User: How can a small helical binder grip a surface that mixes acidic side chains with exposed hydrophobic ones? The target is a ferredoxin from Desulfonatronum, and the binder has 85 residues.

Target sequence: MTNTKQSTNKADLELDLEHCSGCQACLEMCPEVFGWDDNLDKPVLKESSGPRDQVLQVAAFCPMDCIRVAGWKRDW

Starting binder: SSNLSKKTQRKAHKIILKVILSVFPDADANQLRRILKAFAKDQEAALEIMDEGLDSDEFQAMLKKDGVSKEDALIIFEDHLAAFQ

This is the structural model for those sequences.
């Protein structure tokens, strides 16, 4: 069994903004990762990765599944 | 829902998530999602849980620090759960 985990607890992510509801928890939980686009009134990624636990918590909290985390096996 | 500022909404959503994580401290992301969907199906129970969590000294202090009233946090939580329906 090989350990493929990176040296940090980081996770790569993407945004699917089509149905974003604008809850904005991501901005407060991970401000180094998420910014805000005033023109679109939607979040943007400042970074392509962030702290895994926090990103996953915000992704699960989002009602519209707008945050897609690489390697996360969702069961919904 | 109220005409709350985006800053207040953002702060309230953070506090709401932290209350849920304090009530279910061992929940992983999949379990957290299932909890939120269950809350959406029984919003009366969900609001009672949030109401009690927000009354703790820890979260009362957080509400004051962030300038969010308990009443506004409960309204924002209810609106958030409605989005899961």
């Amino acid at each position: 069994m090989t350990n493929t985990k990176q040296s940090t607890n980081k996770a790569d992510l993407e945004l699917d903004l089509e149905h974003c509801s604008g809850c904005q928890a991501c901005l407060e939980m991970c401000p180094e990762v998420f910014g805000w686009d005033d023109n679109l009134d939607k979040p943007v990624l400042k970074e392509s990765s962030g702290p895994r636990d926090q990103v996953l918590q915000v992704a699960a909290f989002c009602p519209m599944d707008c945050i897609r985390v690489a390697g996360w096996k969702r069961d919904w | 829902s109220s005409n709350l500022s985006k800053k207040t909404q953002r702060k309230a959503h953070k506090i709401i998530l932290k209350v849920i994580l304090s009530v279910f401290p061992d929940a992983d992301a999949n379990q957290l999602r299932r909890i939120l969907k269950a809350f959406a199906k029984d919003q009366e129970a969900a609001l009672e849980i949030m109401d009690e969590g927000l009354d703790s000294d820890e979260f009362q202090a957080m509400l004051k620090k962030d300038g969010v009233s308990k009443e506004d946090a409960l309204i924002i939580f209810e609106d958030h759960l409605a989005a899961f329906q």

Model: It has to cover nonpolar groups without stranding charges away from water or a partner. Every structure and outcome here is a computed prediction, with no laboratory measurement behind it. Each mutant is compared with the parent, the best design so far.

User: What does Arg10Ile/Lys14Leu/Asn30Phe/Leu36Gln do to the binder?

Model: Predicted binding is sharply reduced, so the parent stays. Ile10 loses arginine's salt bridge to target Glu28, and Phe30 loses asparagine's hydrogen bonds to target Trp72 and Lys73. Leu14 keeps lysine's contacts, while Gln36 adds a backbone hydrogen bond. The lost polar pairings probably outweigh that gain.

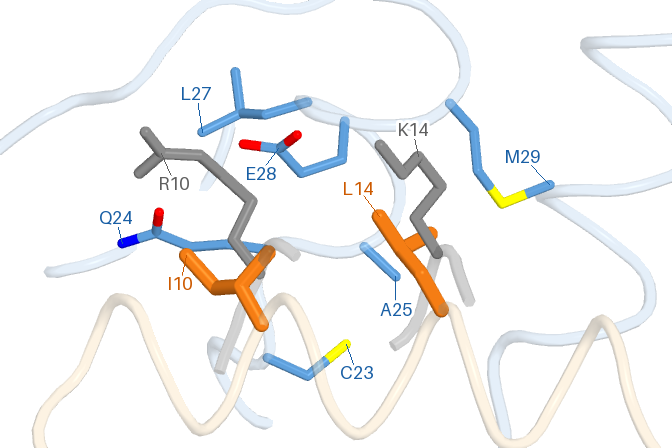
Arg10Ile and Lys14Leu near target Gln24, Glu28 and Met29, with old side chains gray, new ones orange and target residues blue. Throughout, dashed lines are the polar contacts of just the one model drawn; a bond that most other predictions lack is treated as absent in the text.

User: And Lys37Arg/Phe84Met?

Model: This mutant ranks higher and becomes the parent. Arg37, in helix 2, rests against target Trp76, which lysine only grazed, and binder Asn30 gains a hydrogen bond to that tryptophan. Met84 meets target Pro63 as phenylalanine did. Arginine's flat, charged tip suits aromatic rings, though either substitution could be responsible.

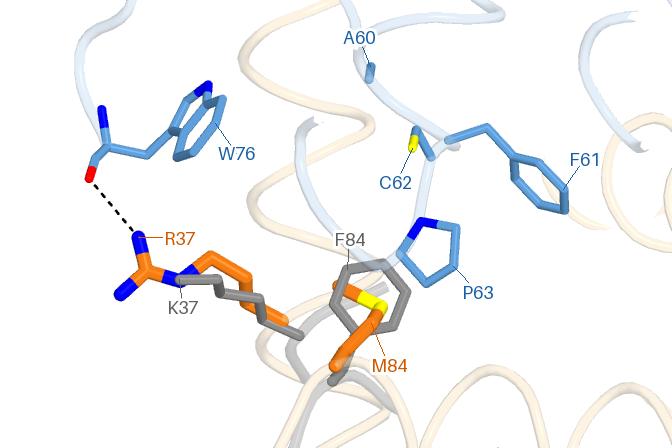
Phe84Met and Lys37Arg with target Pro63 and Trp76.

User: What about His13Phe/Ala29Ser/Asn30Leu/Arg33Met?

Model: It is far less likely to bind, by the model, and is dropped. Phe13 keeps histidine's neighbors, but Ser29 loses touch with target Trp72. Leu30 forfeits asparagine's hydrogen bonds, and Met33 cannot replace arginine's bonds to the backbone of target Ala60 and Cys62. Helix 2 seems to need polar groups even beside tryptophans.

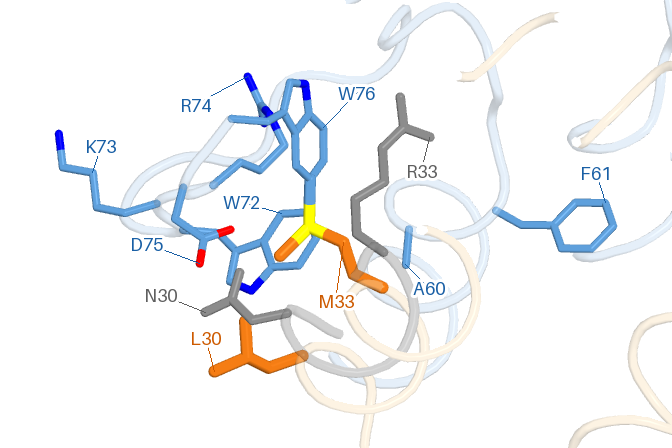
Arg33Met and Asn30Leu with target Ala60, Trp72 and Trp76.

User: How does Ser2Pro/Lys6Arg/Ala38Arg/Ile49Arg fare?

Model: The set is predicted to be beneficial and is carried forward. Arg6, in helix 1, keeps lysine's salt bridge to target Asp41 and also reaches target Asp38, as its broader charged group allows. The other positions make no lasting target contact, though they could contribute indirectly.

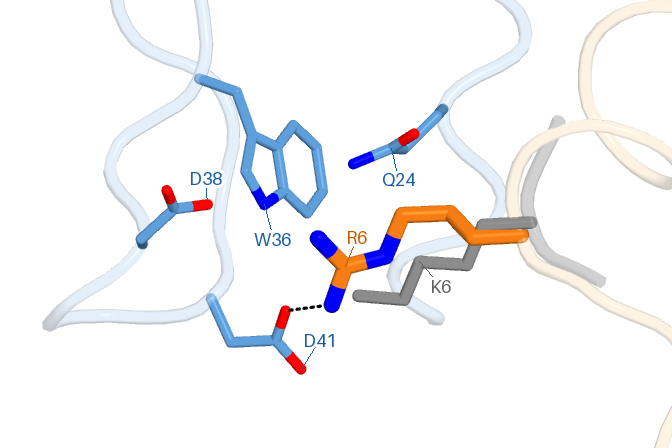
Lys6Arg with target Gln24, Asp38 and Asp41.

User: What happens with His80Val?

Model: It ranks much lower and is discarded. His80, in helix 5, hydrogen-bonds to the backbone of target Phe61 and lies against both that residue and Pro63. Valine retains only the proline contact. Since this substitution stands alone, it suggests that histidine's reach and polar ring matter here.

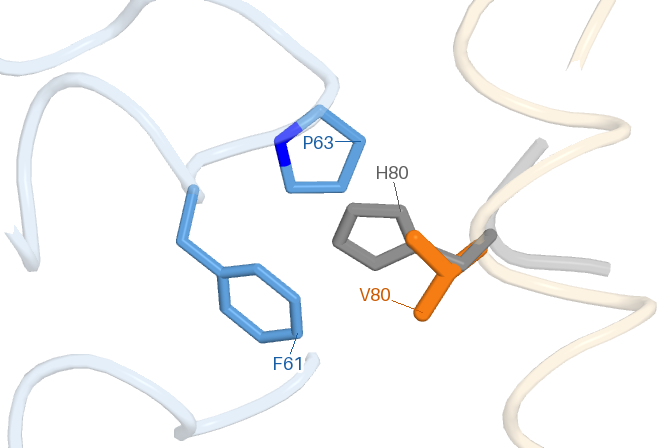
His80Val with target Phe61 and Pro63.

User: And Leu17Met/Leu32Arg/Arg34Ala/Arg37Lys?

Model: The combination is predicted to be strongly deleterious, leaving the parent in place. Met17 preserves leucine's contacts with target Met29 and Phe61. However, Arg32 leaves target Ala60, Ala34 gives up the salt bridge to target Asp75, and Lys37 lets go of target Trp76. These helix 2 losses are the likelier cause.

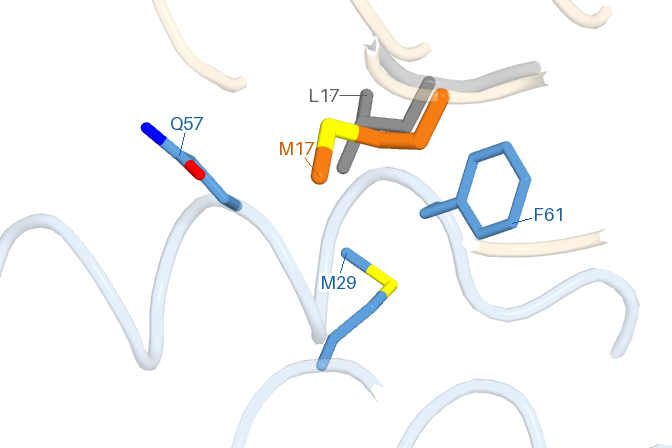
Leu17Met with target Met29, Gln57 and Phe61.

User: What of Ile16Leu/Leu32Arg?

Model: Predicted binding is greatly reduced, and neither is kept. Leu16 only skims target Phe61, where isoleucine fitted closely, and Arg32 again loses target Ala60. A long, charged side chain probably suits that nonpolar spot poorly, but Leu32Arg never appears alone.

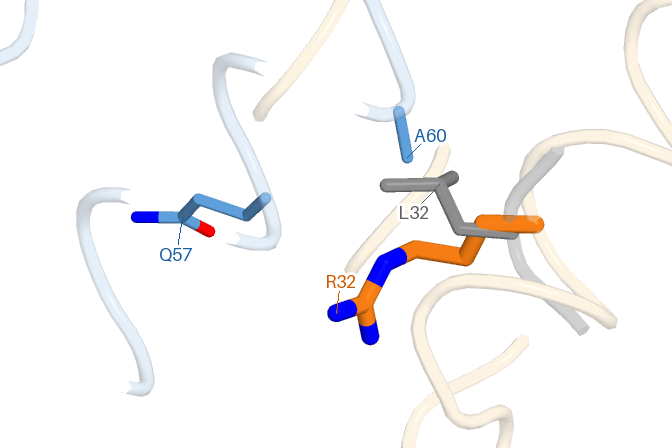
Leu32Arg with target Gln57 and Ala60.

User: What does His13Arg do?

Model: Predicted binding is improved, making this the new parent. Arg13, in helix 1, touches target Cys23, Ala25 and Phe61, just as histidine did, so the contacts do not explain the gain. Its long side chain may cover the patch better, or its charge may complement the acidic target.

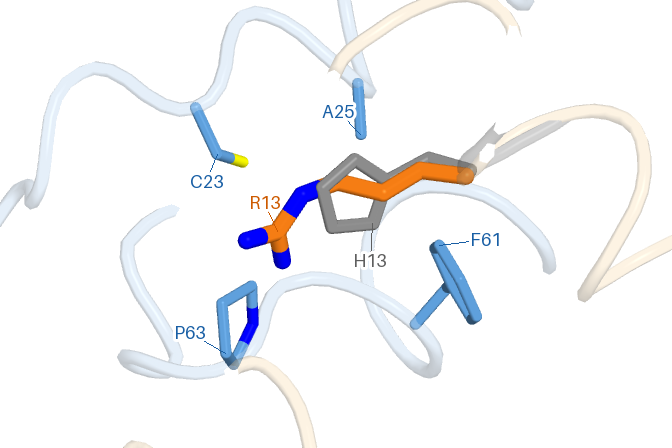
His13Arg with target Cys23, Ala25 and Phe61.

User: How about Ala29Ile/Met84Ile?

Model: This pair ranks lower and is set aside. Ile29 adds target Ala60 and Trp76 to alanine's contacts with Leu56 and Trp72, while Ile84 stays against target Pro63. Binder Asn30 trades its hydrogen bond to target Trp72 for one to the Asp75 backbone. Extra bulk may disturb the fit even while touching more residues.

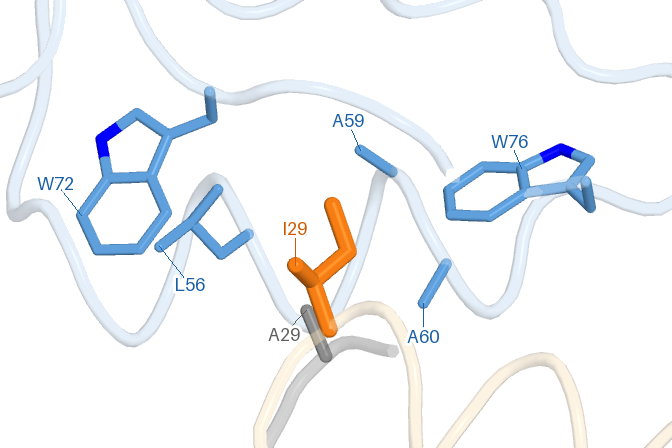
Ala29Ile with target Leu56, Ala60, Trp72 and Trp76.

User: And Lys11Asn/Arg13Tyr?

Model: By the model, it is much less likely to bind, so the parent holds. Asn11 loses lysine's salt bridge to target Glu28, and Tyr13 moves off target Cys23 toward Glu28 and Met29. Binder Arg6 also parts from target Asp41, suggesting that helix 1 shifts.

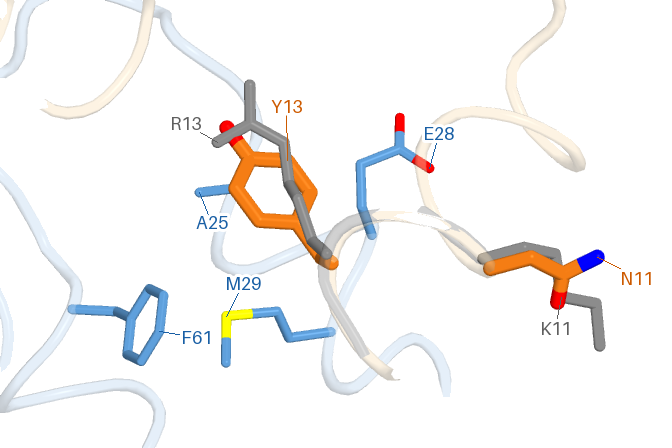
Arg13Tyr and Lys11Asn near target Ala25, Glu28, Met29 and Phe61, with the old binder overlaid on the new pose.

User: What about Arg10Asn/Lys11Met/Leu32Phe/Leu36Phe?

Model: It ranks far lower and is rejected. The model cannot place this binder reliably, so its contacts are unknown. The substitutions remove the charges that paired with target Glu28 and enlarge the leucines that met target Ala60 and Phe61. Either could upset docking.

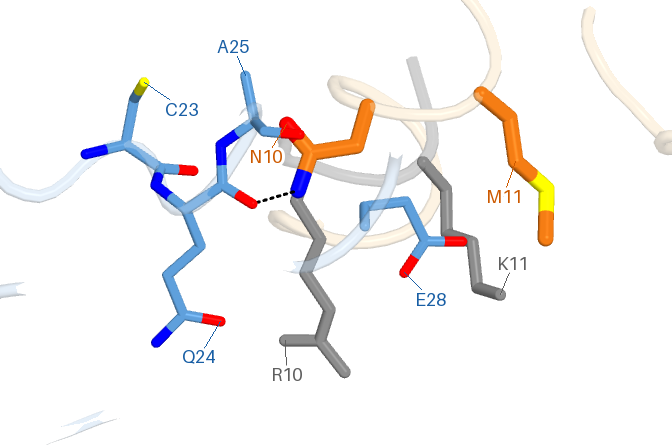
Arg10Asn and Lys11Met with target Gln24 and Glu28.

User: How does Arg6Lys/Arg13His/Ala45Glu/Asp57Pro compare?

Model: Predicted binding is reduced, and the parent is retained. Lys6 still pairs with target Asp41 and adds a hydrogen bond to the target's Gly22 backbone. His13 keeps arginine's neighbors, and Glu45 and Pro57 make no steady target contact. The contacts explain little, but the decline fits the earlier preference for Arg13.

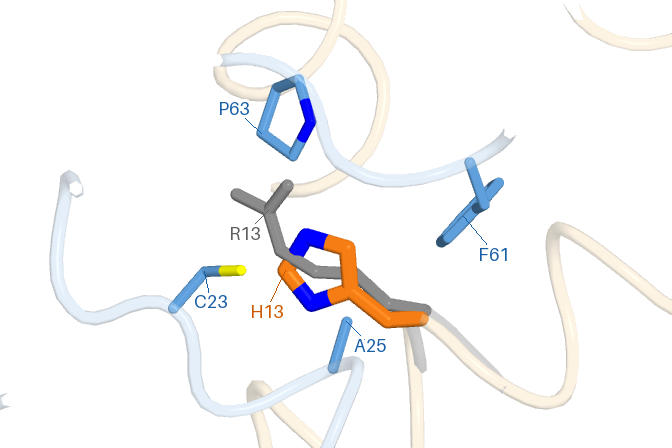
Arg13His with target Cys23, Ala25 and Phe61.

User: And Arg6Lys/Arg13His/Lys18Arg/Asp57Pro?

Model: This too is predicted to be deleterious and is not kept. Lys6 and His13 behave as before, and Arg18, like the lysine it replaces, finds no target partner. In both mutants, binder Lys14 loses target Met29. The shared substitutions probably account for the decline.

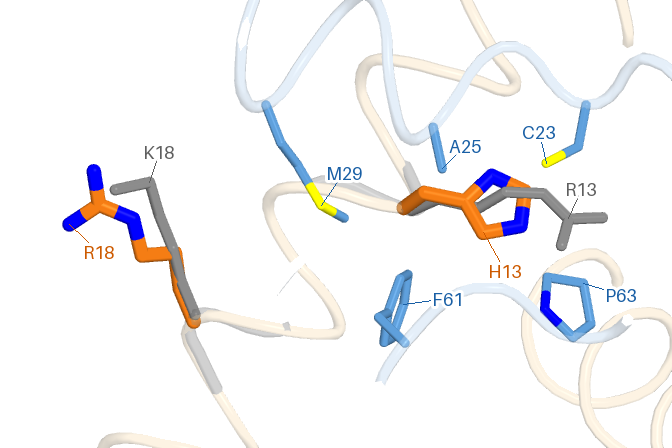
Arg13His and Lys18Arg with target Cys23, Ala25, Met29 and Phe61.

User: What does Arg10Leu/Lys11Met/Leu36Met/Ala83Pro do?

Model: Predicted binding falls steeply, so the parent stands. Leu10 still touches target Gln24 and Glu28 but cannot form arginine's hydrogen bond or salt bridge, and Met11 loses lysine's pairing with that glutamate. Met36 and Pro83 leave their contacts much as they were. Nonpolar contact appears a poor replacement for charge here.

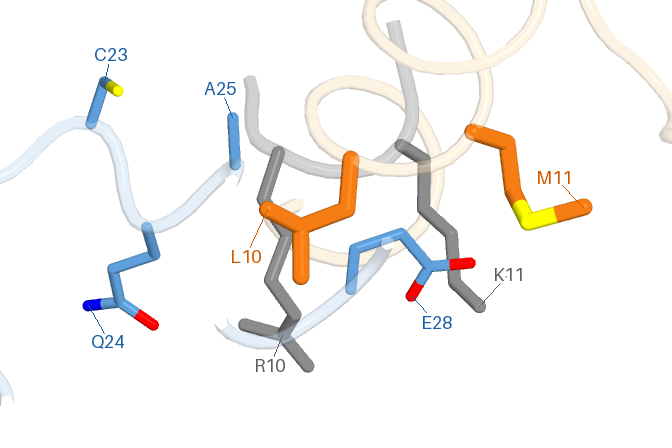
Arg10Leu and Lys11Met with target Gln24 and Glu28.

User: What about Lys11Glu/Lys14Glu/Leu17Trp/Leu21Phe?

Model: The mutant is predicted to be highly deleterious and is dropped. Glu11 loses the salt bridge to target Glu28, and Glu14 puts a negative charge beside that residue, presumably repelling it. Trp17 keeps target Phe61 but loses Met29, while Phe21 loses a faint contact with target Gln57.

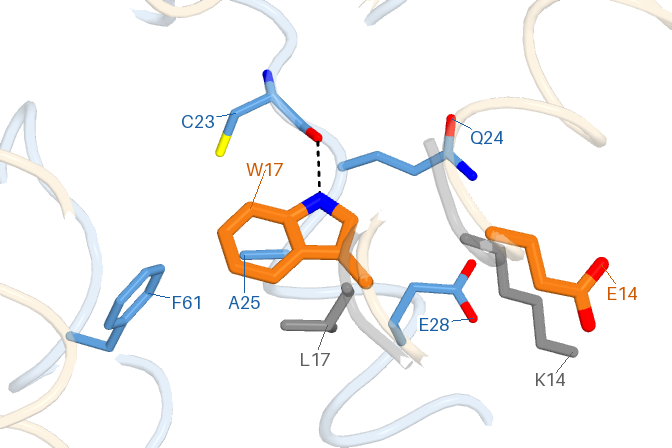
Leu17Trp and Lys14Glu near target Glu28 and Phe61, with the old binder overlaid on the new pose.

User: And Arg6Ser/Arg13Leu/Asn30Glu/Asp66Gln?

Model: It ranks lower and is not adopted. Ser6 loses the salt bridge to target Asp41, Leu13 keeps arginine's neighbors, and Gln66 makes no steady target contact. Glu30 loses asparagine's hydrogen bonds, and binder Arg34 separates from target Asp75. Removing positive charge while placing an acid near that aspartate may both hurt.

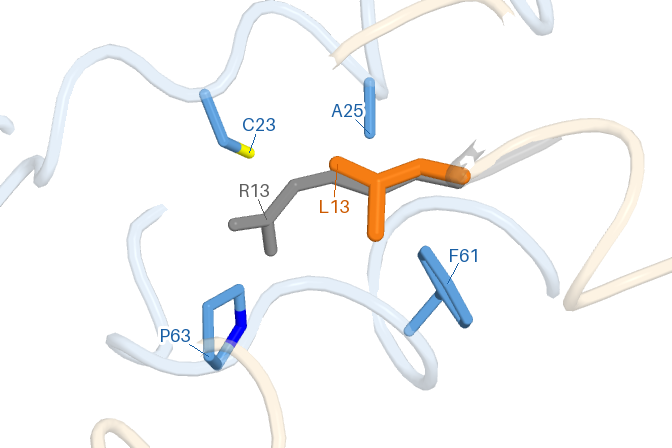
Arg13Leu with target Cys23, Ala25 and Phe61.

User: Which design comes out best overall?

Model: The parent carrying Ser2Pro/Lys6Arg/His13Arg/Lys37Arg/Ala38Arg/Ile49Arg/Phe84Met ranks far above the start, with a confidently predicted interface.

Its sequence: SPNLSRKTQRKARKIILKVILSVFPDADANQLRRILRRFAKDQEAALERMDEGLDSDEFQAMLKKDGVSKEDALIIFEDHLAAMQ

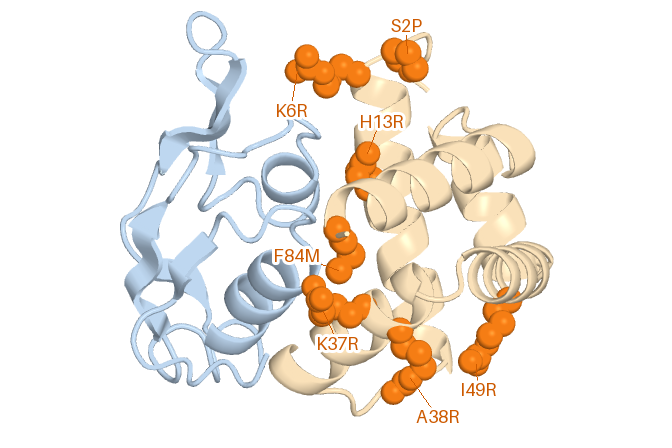
The whole final complex, with the target pale blue, the binder pale orange and side chains that differ from the start as orange spheres.

User: What does this target want from a binder?

Model: The predictions favor positive charge along helix 1, with Arg6 facing target Asp41 and Arg10 and Lys11 facing target Glu28. Around target Ala60 and Phe61, they favor the binder's aliphatic Ile16, Leu17, Leu32 and Leu36, with arginine preferred to histidine at position 13.

They also favor specific polar partners: Asn30 for target Trp72 and Lys73, Arg33 for the target backbone at Ala60 and Cys62, Arg34 for target Asp75, and His80 for the target's Phe61 backbone. Small Ala29 and nonpolar Met84 complete the interface.

The predictions argue against acids near target Glu28, charge at binder position 32, extra bulk at binder position 29, and trading hydrogen bonds or salt bridges for hydrophobic contact. Only the preferences at positions 13 and 80 rest on single substitutions; the others are inferred from combinations.